The target was a DUF2188 domain-containing protein from Gammaproteobacteria: MKASQTYQCIVKFDGAGFWTNTIQKQRATCTWSDKVAASRLAERLFGEDNAYITRMPAQAGDHEKRVESRWELSCGNPKEVACDG

The starting binder was a 124-residue nanobody: EVQLVESGGGLVKPGGSLRLSCAASGFTFSSYDLAWFRQAPGKEREFVSAIGSPGGTEYADSVKGRFTISRDNAKNSLYLQMNSLRAEDTAVYYCAAGDFEHSNGKIKPDGTYWGQGTLVTVSS

Co-folded model of the target and the binder:
Amino acid sequence: MKASQTYQCIVKFDGAGFWTNTIQKQRATCTWSDKVAASRLAERLFGEDNAYITRMPAQAGDHEKRVESRWELSCGNPKEVACDG
Amino acid sequence: EVQLVESGGGLVKPGGSLRLSCAASGFTFSSYDLAWFRQAPGKEREFVSAIGSPGGTEYADSVKGRFTISRDNAKNSLYLQMNSLRAEDTAVYYCAAGDFEHSNGKIKPDGTYWGQGTLVTVSS
């Protein structure tokens, strides 16, 4: 059984656009949408057709740190399929 | 009740211009990301342009430099200025408000409200 791979992604807004943390030396941006930025990173990590994102709860202090949203990035349906990496 | 109503479509010759409008009601307009999509006969609906609540924009490569998206939060309205129109721009244009994501290499709606569409025909 191959291990499932997920990553924890944060998206920040800097007044000019949204940008993700760096995961596996990849990062994504979007000038207008935090969700688009997160989903772009997921597709860079896992490829098209296999990338999923799930919105995660906000954490204390997110507003002060400019964290717009939090996401779990996963490959395939998170309940069924581990991706080969 | 959320409503999005497009207007400004019509028949125009290649090289011409049109300005599309979308009047919105029933939600806090300034808080939503907004987009234009279009659907040509026999094709899937495709992304044209988006403008976020903070004001950032994006354009499909096929329309960059020719189309300009804008919003007027005081009037609850979204606009698309279309210049240098081509036959391939012929489509029904839809206003959308809500969430969007990048999936399968494309910007796709995810939990959005749609207007009924306005037809743009570019023909000699």
């Amino acid at each position: 059984m191959k291990a499932s791979q997920t990553y924890q992604c944060i998206v920040k807004f800097d007044g000019a656009g949204f940008w993700t943390n760096t995961i596996q030396k990849q990062r994504a941006t979007c000038t207008w949408s935090d969700k688009v930025a997160a989903s772009r990173l997921a597709e860079r990590l896992f490829g098209e057709d296999n990338a999923y994102i799930t919105r995660m709860p906000a954490q204390a202090g997110d507003h002060e740190k400019r964290v717009e949203s939090r996401w779990e990035l996963s490959c395939g349906n998170p309940k069924e399929v581990a991706c080969d990496g | 009740e959320v409503q999005l109503v497009e207007s400004g479509g019509g028949l125009v010759k290649p090289g011409g211009s049109l300005r599309l409008s979308c009047a919105a009601s029933g939600f806090t307009f300034s808080s939503y990301d907004l987009a234009w999509f279009r659907q040509a006969p026999g094709k899937e609906r495709e992304f044209v342009s988006a403008i976020g609540s903070p004001g950032g924009t994006e354009y499909a490569d096929s329309v960059k430099g020719r189309f300009t998206i804008s919003r007027d939060n005081a009037k609850n309205s979204l606009y698309l200025q279309m210049n240098s129109l081509r036959a391939e721009d012929t489509a029904v244009y839809y206003c959308a408000a809500g969430d969007f994501e990048h999936s399968n290499g494309k910007i796709k709606p995810d939990g959005t409200y749609w207007g009924q569409g306005t037809l743009v025909t570019v023909s000699s």

The site centred on a target loop carrying Thr31 and Trp32, flanked by helical residues from Lys35 to Glu43 and by the strand residues Phe13 and Phe18. All three binder CDR loops met Trp32, with CDR2 also reaching the phenylalanines and CDR3 running along the helix. Numbering is sequential along each chain and follows no antibody scheme. All structures and binding effects here came from computation, not experiment.

Trial 1 made Gly56→Tyr in the binder's CDR2, where glycine had grazed target Thr31 and Trp32. Predicted binding was much weaker. No reliable bound structure emerged, possibly because this turn of the loop had no room for a ring or needed glycine's flexibility.

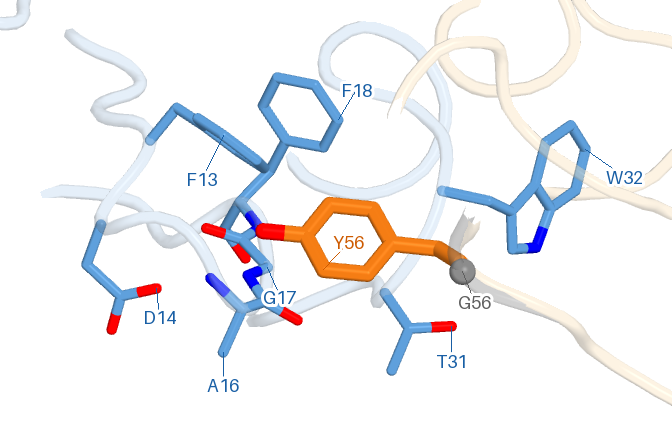
Gly56→Tyr laid onto the earlier pose near target Phe18, Thr31 and Trp32, with the old residue gray, the new one orange and target residues blue. These views use one predicted model apiece and draw its polar contacts as dashes; the description keeps to bonds found in a majority of the models.

Trial 2 tested Gly52→Leu, at another CDR2 glycine in light contact with target Trp32. Computed binding went down sharply, and the complex could not be modelled with confidence. A branched side chain here probably crowded the space the tryptophan occupied.

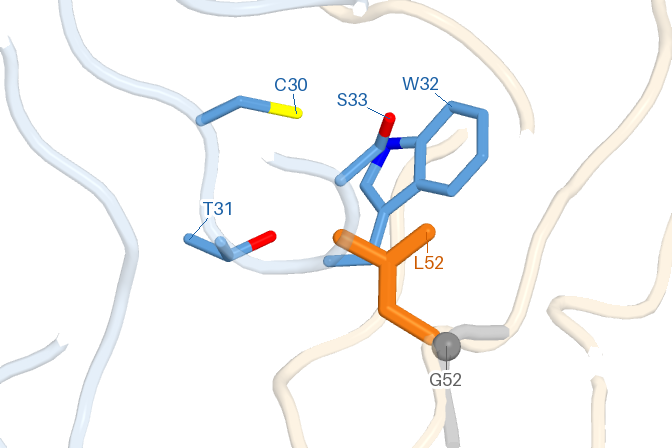
Gly52→Leu overlaid on the earlier pose beside target Thr31, Trp32 and Ser33.

In trial 3, Phe100→Met replaced a CDR3 ring that had rested against target Trp32. Predicted affinity was lower. The pose was too uncertain to assign contacts, but a flexible methionine, although hydrophobic, may support the indole less well than a flat aromatic ring.

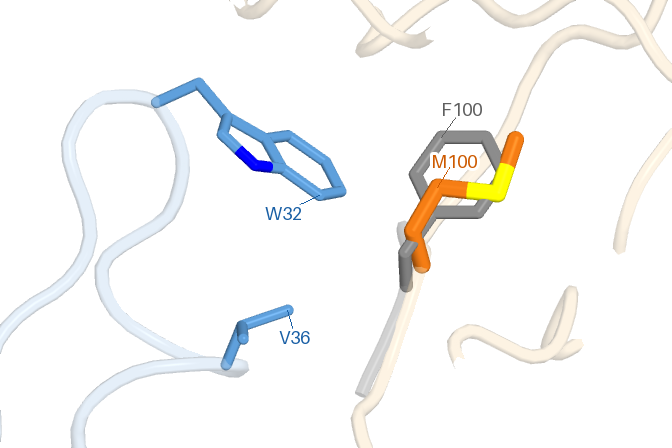
Phe100→Met with target Trp32 and Val36.

Trial 4 introduced Gly105→Tyr in CDR3, where the glycine backbone had hydrogen-bonded to target Glu43. The variant had far lower predicted affinity and no dependable pose. Tyrosine may have clashed or prevented the loop shape that presented this backbone to the helix.

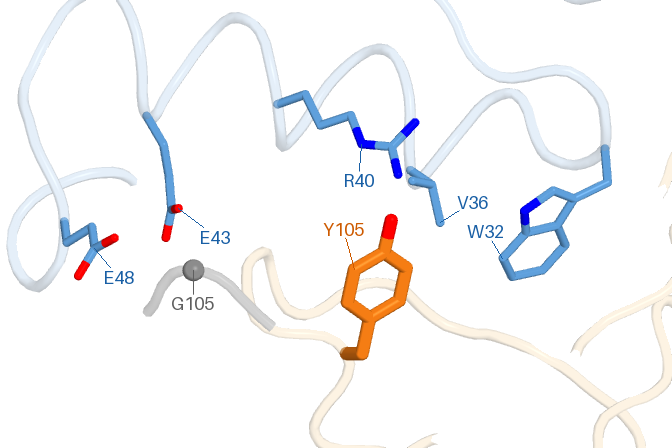
Gly105→Tyr placed on the earlier pose near target Arg40, Glu43 and Glu48.

Trial 5 combined Gly56→Val and His102→Leu. Binder Gly56 had lain at the edge of target Thr31 and Trp32. His102, in CDR3, had packed against target Ser39 and Arg40, with hydrogen bonds from its backbone to Ser39 and its side chain to Glu43. Predicted binding became much weaker, leaving no trustworthy pose. Crowding at position 56 would fit trial 1, but this pair alone could not separate the two effects.

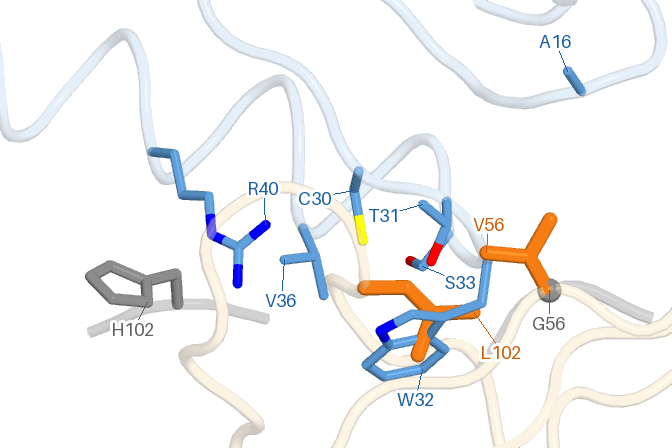
Gly56→Val and His102→Leu on the earlier pose, with target Thr31, Trp32, Val36 and Arg40.

The mutation in trial 6 was Ser103→Tyr, at a CDR3 serine that had only brushed target Glu43. Computed binding went far down, and the binder could not be placed reliably. The serine's slight contact did not explain so large a loss; perhaps the loop could not accommodate a bulky ring.

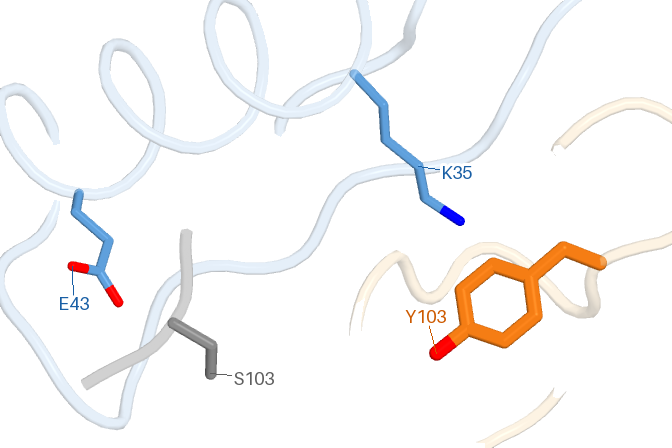
Ser103→Tyr superimposed on the earlier pose with target Lys35 and Glu43.

Trial 7 paired Thr57→Ser in CDR2 with Asp110→Arg in CDR3. The threonine backbone had hydrogen-bonded to target Thr31, and the aspartate had formed a salt bridge with target Lys35. Predicted affinity was essentially unchanged, so the starting design remained the current lead. Ser57 kept the backbone bond, while Arg110 hardly reached Lys35. Binder Glu101 and His102 gained packing against target Ser39 and Glu43, respectively, and binder Pro54 lost its packing against target Phe18. Either the salt bridge mattered little or the other changes offset its loss.

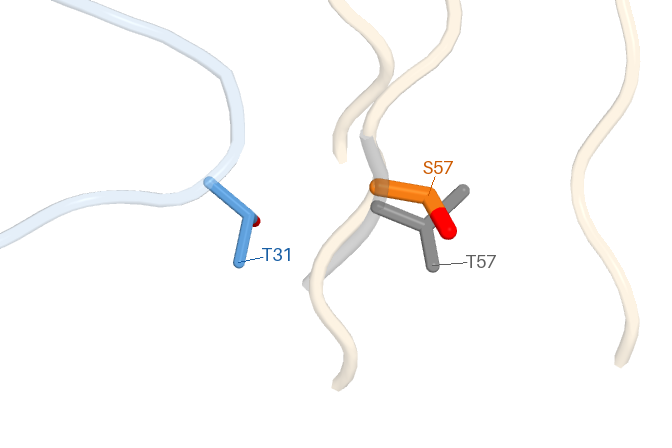
Thr57→Ser beside target Thr31.

Trial 8 made Asp33→Asn in CDR1, where aspartate had packed against target Trp32. Predicted binding was stronger, and this variant became the current lead. Asn33 still lay against Trp32, although binder Gly105 lost its bond to target Glu43 and binder Ile107 its packing against target Val36. These contacts did not explain the gain. A plausible reason is that a neutral amide costs less to bury beside an indole than a charged carboxylate of similar size.

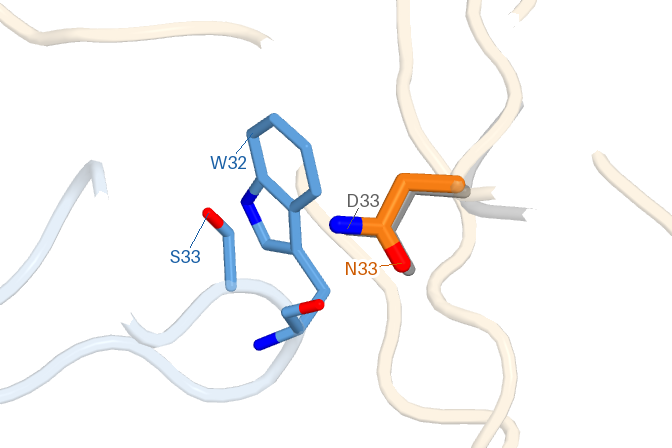
Asp33→Asn with target Trp32 and Ser33.

With Asn33 carried forward, trial 9 added His102→Glu and Ile107→Gln in CDR3. The histidine had contacted target Ser39, Arg40 and Glu43, and the isoleucine had leaned on Trp32. Predicted affinity was far lower, with no credible bound arrangement. Repulsion between the new glutamate and target Glu43, or loss of hydrophobic cover on Trp32, could each have contributed.

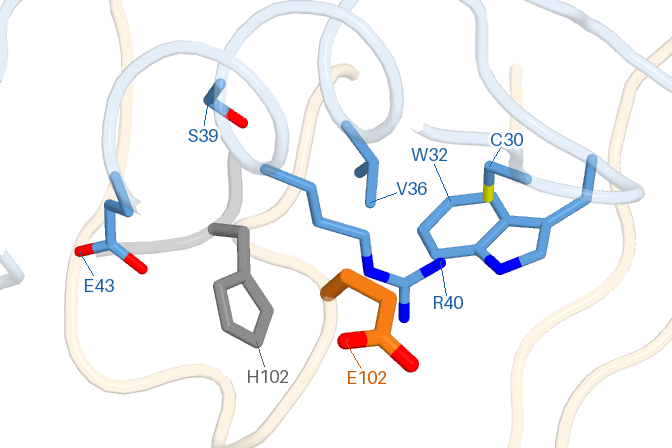
His102→Glu laid onto the earlier pose near target Ser39, Arg40 and Glu43.

Trial 10 applied His102→Leu alone, replacing the ring that had packed against target Ser39 and Arg40 and hydrogen-bonded to Glu43. Computed binding went down. Leucine kept the backbone bond to Ser39 and packed against all three residues, and binder Gly105 regained its bond to Glu43. However, leucine's side chain cannot hydrogen-bond, and it probably suited this charged patch less well. The milder loss than in trial 5 suggested that Val56 had done harm there, though the two variants also differed at position 33.

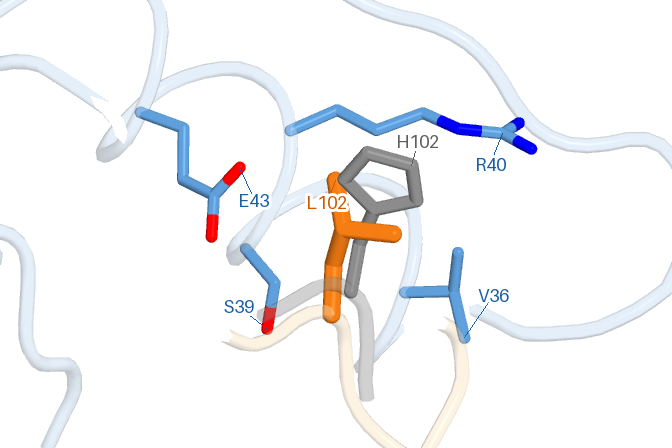
His102→Leu among target Val36, Ser39, Arg40 and Glu43.

In trial 11, Asn33→Met in CDR1 and Ala50→Val in CDR2 changed two residues that had both sat against target Trp32. The result was much weaker predicted binding and an unresolved pose. Both replacements were larger and may have overfilled the space around the tryptophan, but neither was tested alone.

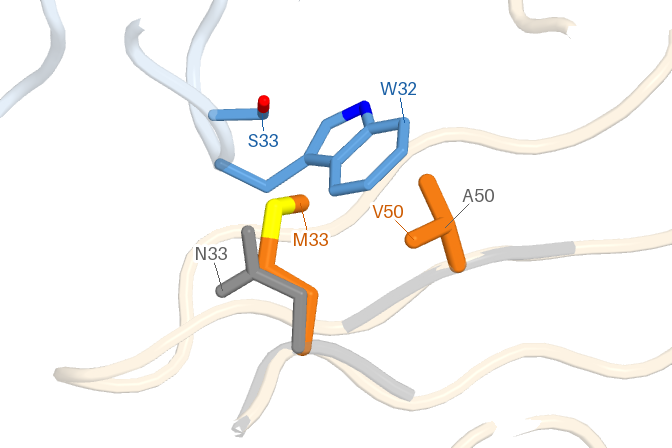
Asn33→Met and Ala50→Val overlaid on the earlier pose at target Trp32 and Ser33.

Trial 12 combined Asn33→Ile with Asp99→Lys. The asparagine had touched target Trp32, while the CDR3 aspartate had packed against target Lys35 and formed a salt bridge with it. Computed binding went down steeply, and no new contacts could be assigned with confidence. Lysine facing lysine was probably repulsive, and the branched isoleucine may also have fitted poorly beside Trp32.

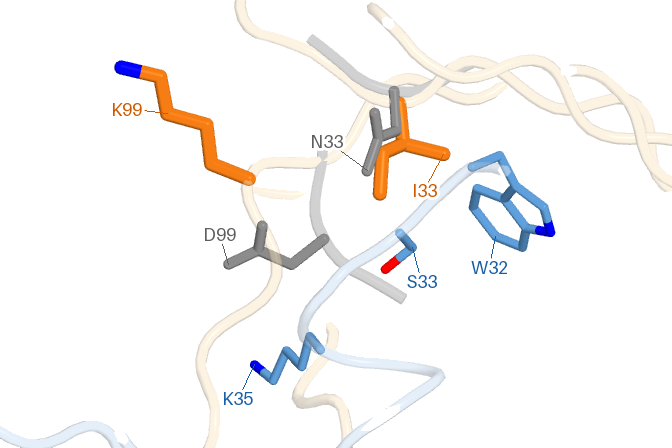
Asn33→Ile and Asp99→Lys on the earlier pose, with target Trp32, Ser33 and Lys35.

Trial 13 tested Glu58→Tyr in CDR2. The glutamate had packed against target Trp32, hydrogen-bonded to it and formed a salt bridge with target Arg40. Predicted affinity came out far lower, without a reliable model of the complex. A bulky, neutral tyrosine probably could not reproduce this link between the target's loop and helix.

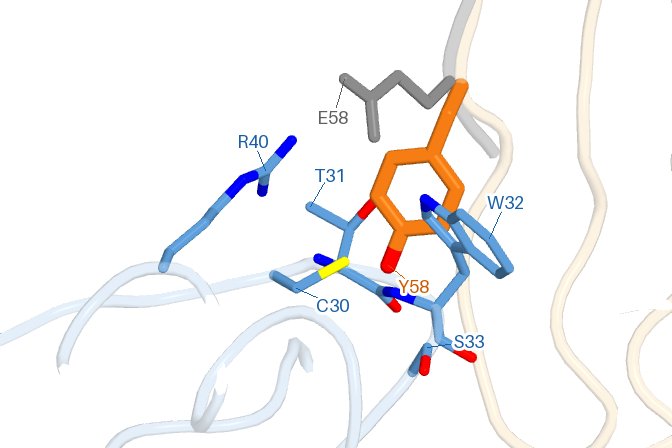
Glu58→Tyr placed on the earlier pose near target Thr31, Trp32 and Arg40.

Trial 14 made Thr57→Ile, at the CDR2 residue whose backbone had bonded to target Thr31. Computed binding stayed about level, and the current lead was kept. Ile57 preserved that bond. Binder Gly56 and Gly105 gained backbone hydrogen bonds to target Thr31 and Glu43, respectively, while binder Pro54 no longer packed against target Phe18. Together with Ser57, this suggested a position that worked through its main chain and accepted different side chains.

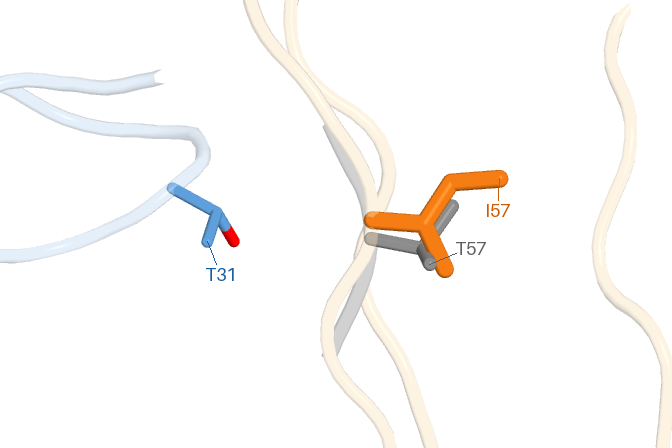
Thr57→Ile beside target Thr31.

Trial 15 joined Gly52→Leu and Thr57→Glu in CDR2, where the glycine had skimmed target Trp32 and the threonine backbone had bonded to Thr31. Predicted binding was far weaker, and no convincing pose appeared. Leu52 alone had caused a large loss in trial 2 and could account for this one, leaving the effect of Glu57 unknown.

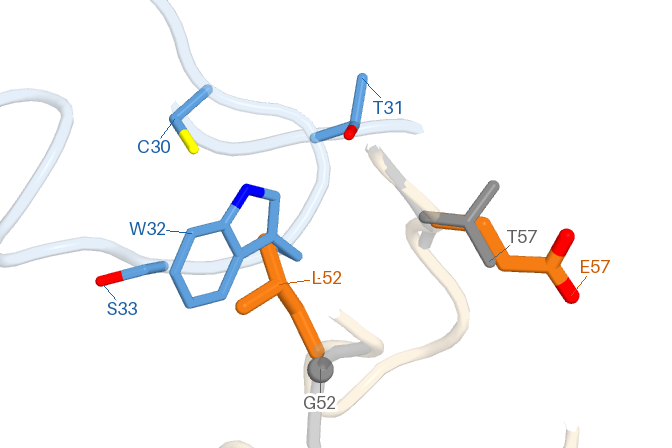
Gly52→Leu and Thr57→Glu superimposed on the earlier pose near target Thr31 and Trp32.

Trial 16 paired Pro54→Arg in CDR2 with Asn104→Gly in CDR3. The proline had rested on target Phe13 and Phe18, and the asparagine backbone had hydrogen-bonded to target Glu43. Predicted affinity was much higher, making this variant the current lead. Arg54 gave up Phe18 but still packed against Phe13, and it formed a salt bridge with target Glu68. Gly104 kept the backbone bond to Glu43, and binder Gly105 regained its own. Arginine may have supplied both packing and charge pairing, while glycine may have eased the CDR3 turn. Neither mutation was tested alone, so the gain belonged to the pair.

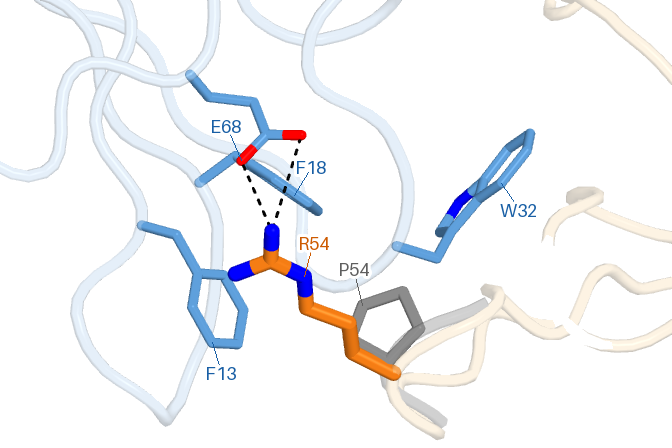
Pro54→Arg with target Phe13, Phe18, Trp32 and Glu68.

The best design overall carried Asp33→Asn, Pro54→Arg and Asn104→Gly: EVQLVESGGGLVKPGGSLRLSCAASGFTFSSYNLAWFRQAPGKEREFVSAIGSRGGTEYADSVKGRFTISRDNAKNSLYLQMNSLRAEDTAVYYCAAGDFEHSGGKIKPDGTYWGQGTLVTVSS

Its predicted binding was much stronger than that of the start, and its interface was modelled with moderate confidence. In that model, binder Asn33 also hydrogen-bonded to the backbone of target Trp32, while the side-chain bond from binder His102 to target Glu43 was absent.

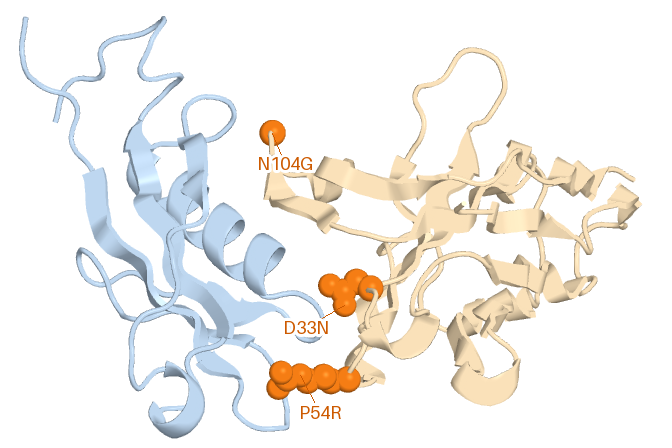
The whole final complex, with the target pale blue, the binder pale orange and the side chains that differ from the start as orange spheres.

The predictions favored a binder that fitted closely around target Trp32, with neutral Asn33, aromatic Phe100 and a Glu58 that also paired with target Arg40. Small Ala50 and hydrophobic Ile107 completed that enclosure, though each was changed only in a pair. Along the target helix, the preferred design offered polar His102 to Ser39 and Arg40, the backbones of Gly104 and Gly105 to Glu43, and acidic Asp99 to Lys35. At the strands, it placed long, positive Arg54 by target Phe13 and Glu68, a choice supported only together with Gly104. Binder position 57 appeared tolerant, as did 110 in one paired trial. The changes to avoid, by these predictions, were bulky side chains at binder Gly52, Gly56, Ser103 and Gly105, loss of the Phe100 ring or Glu58 carboxylate, leucine at 102, and probably like charges facing target Lys35 from position 99 or target Glu43 from position 102.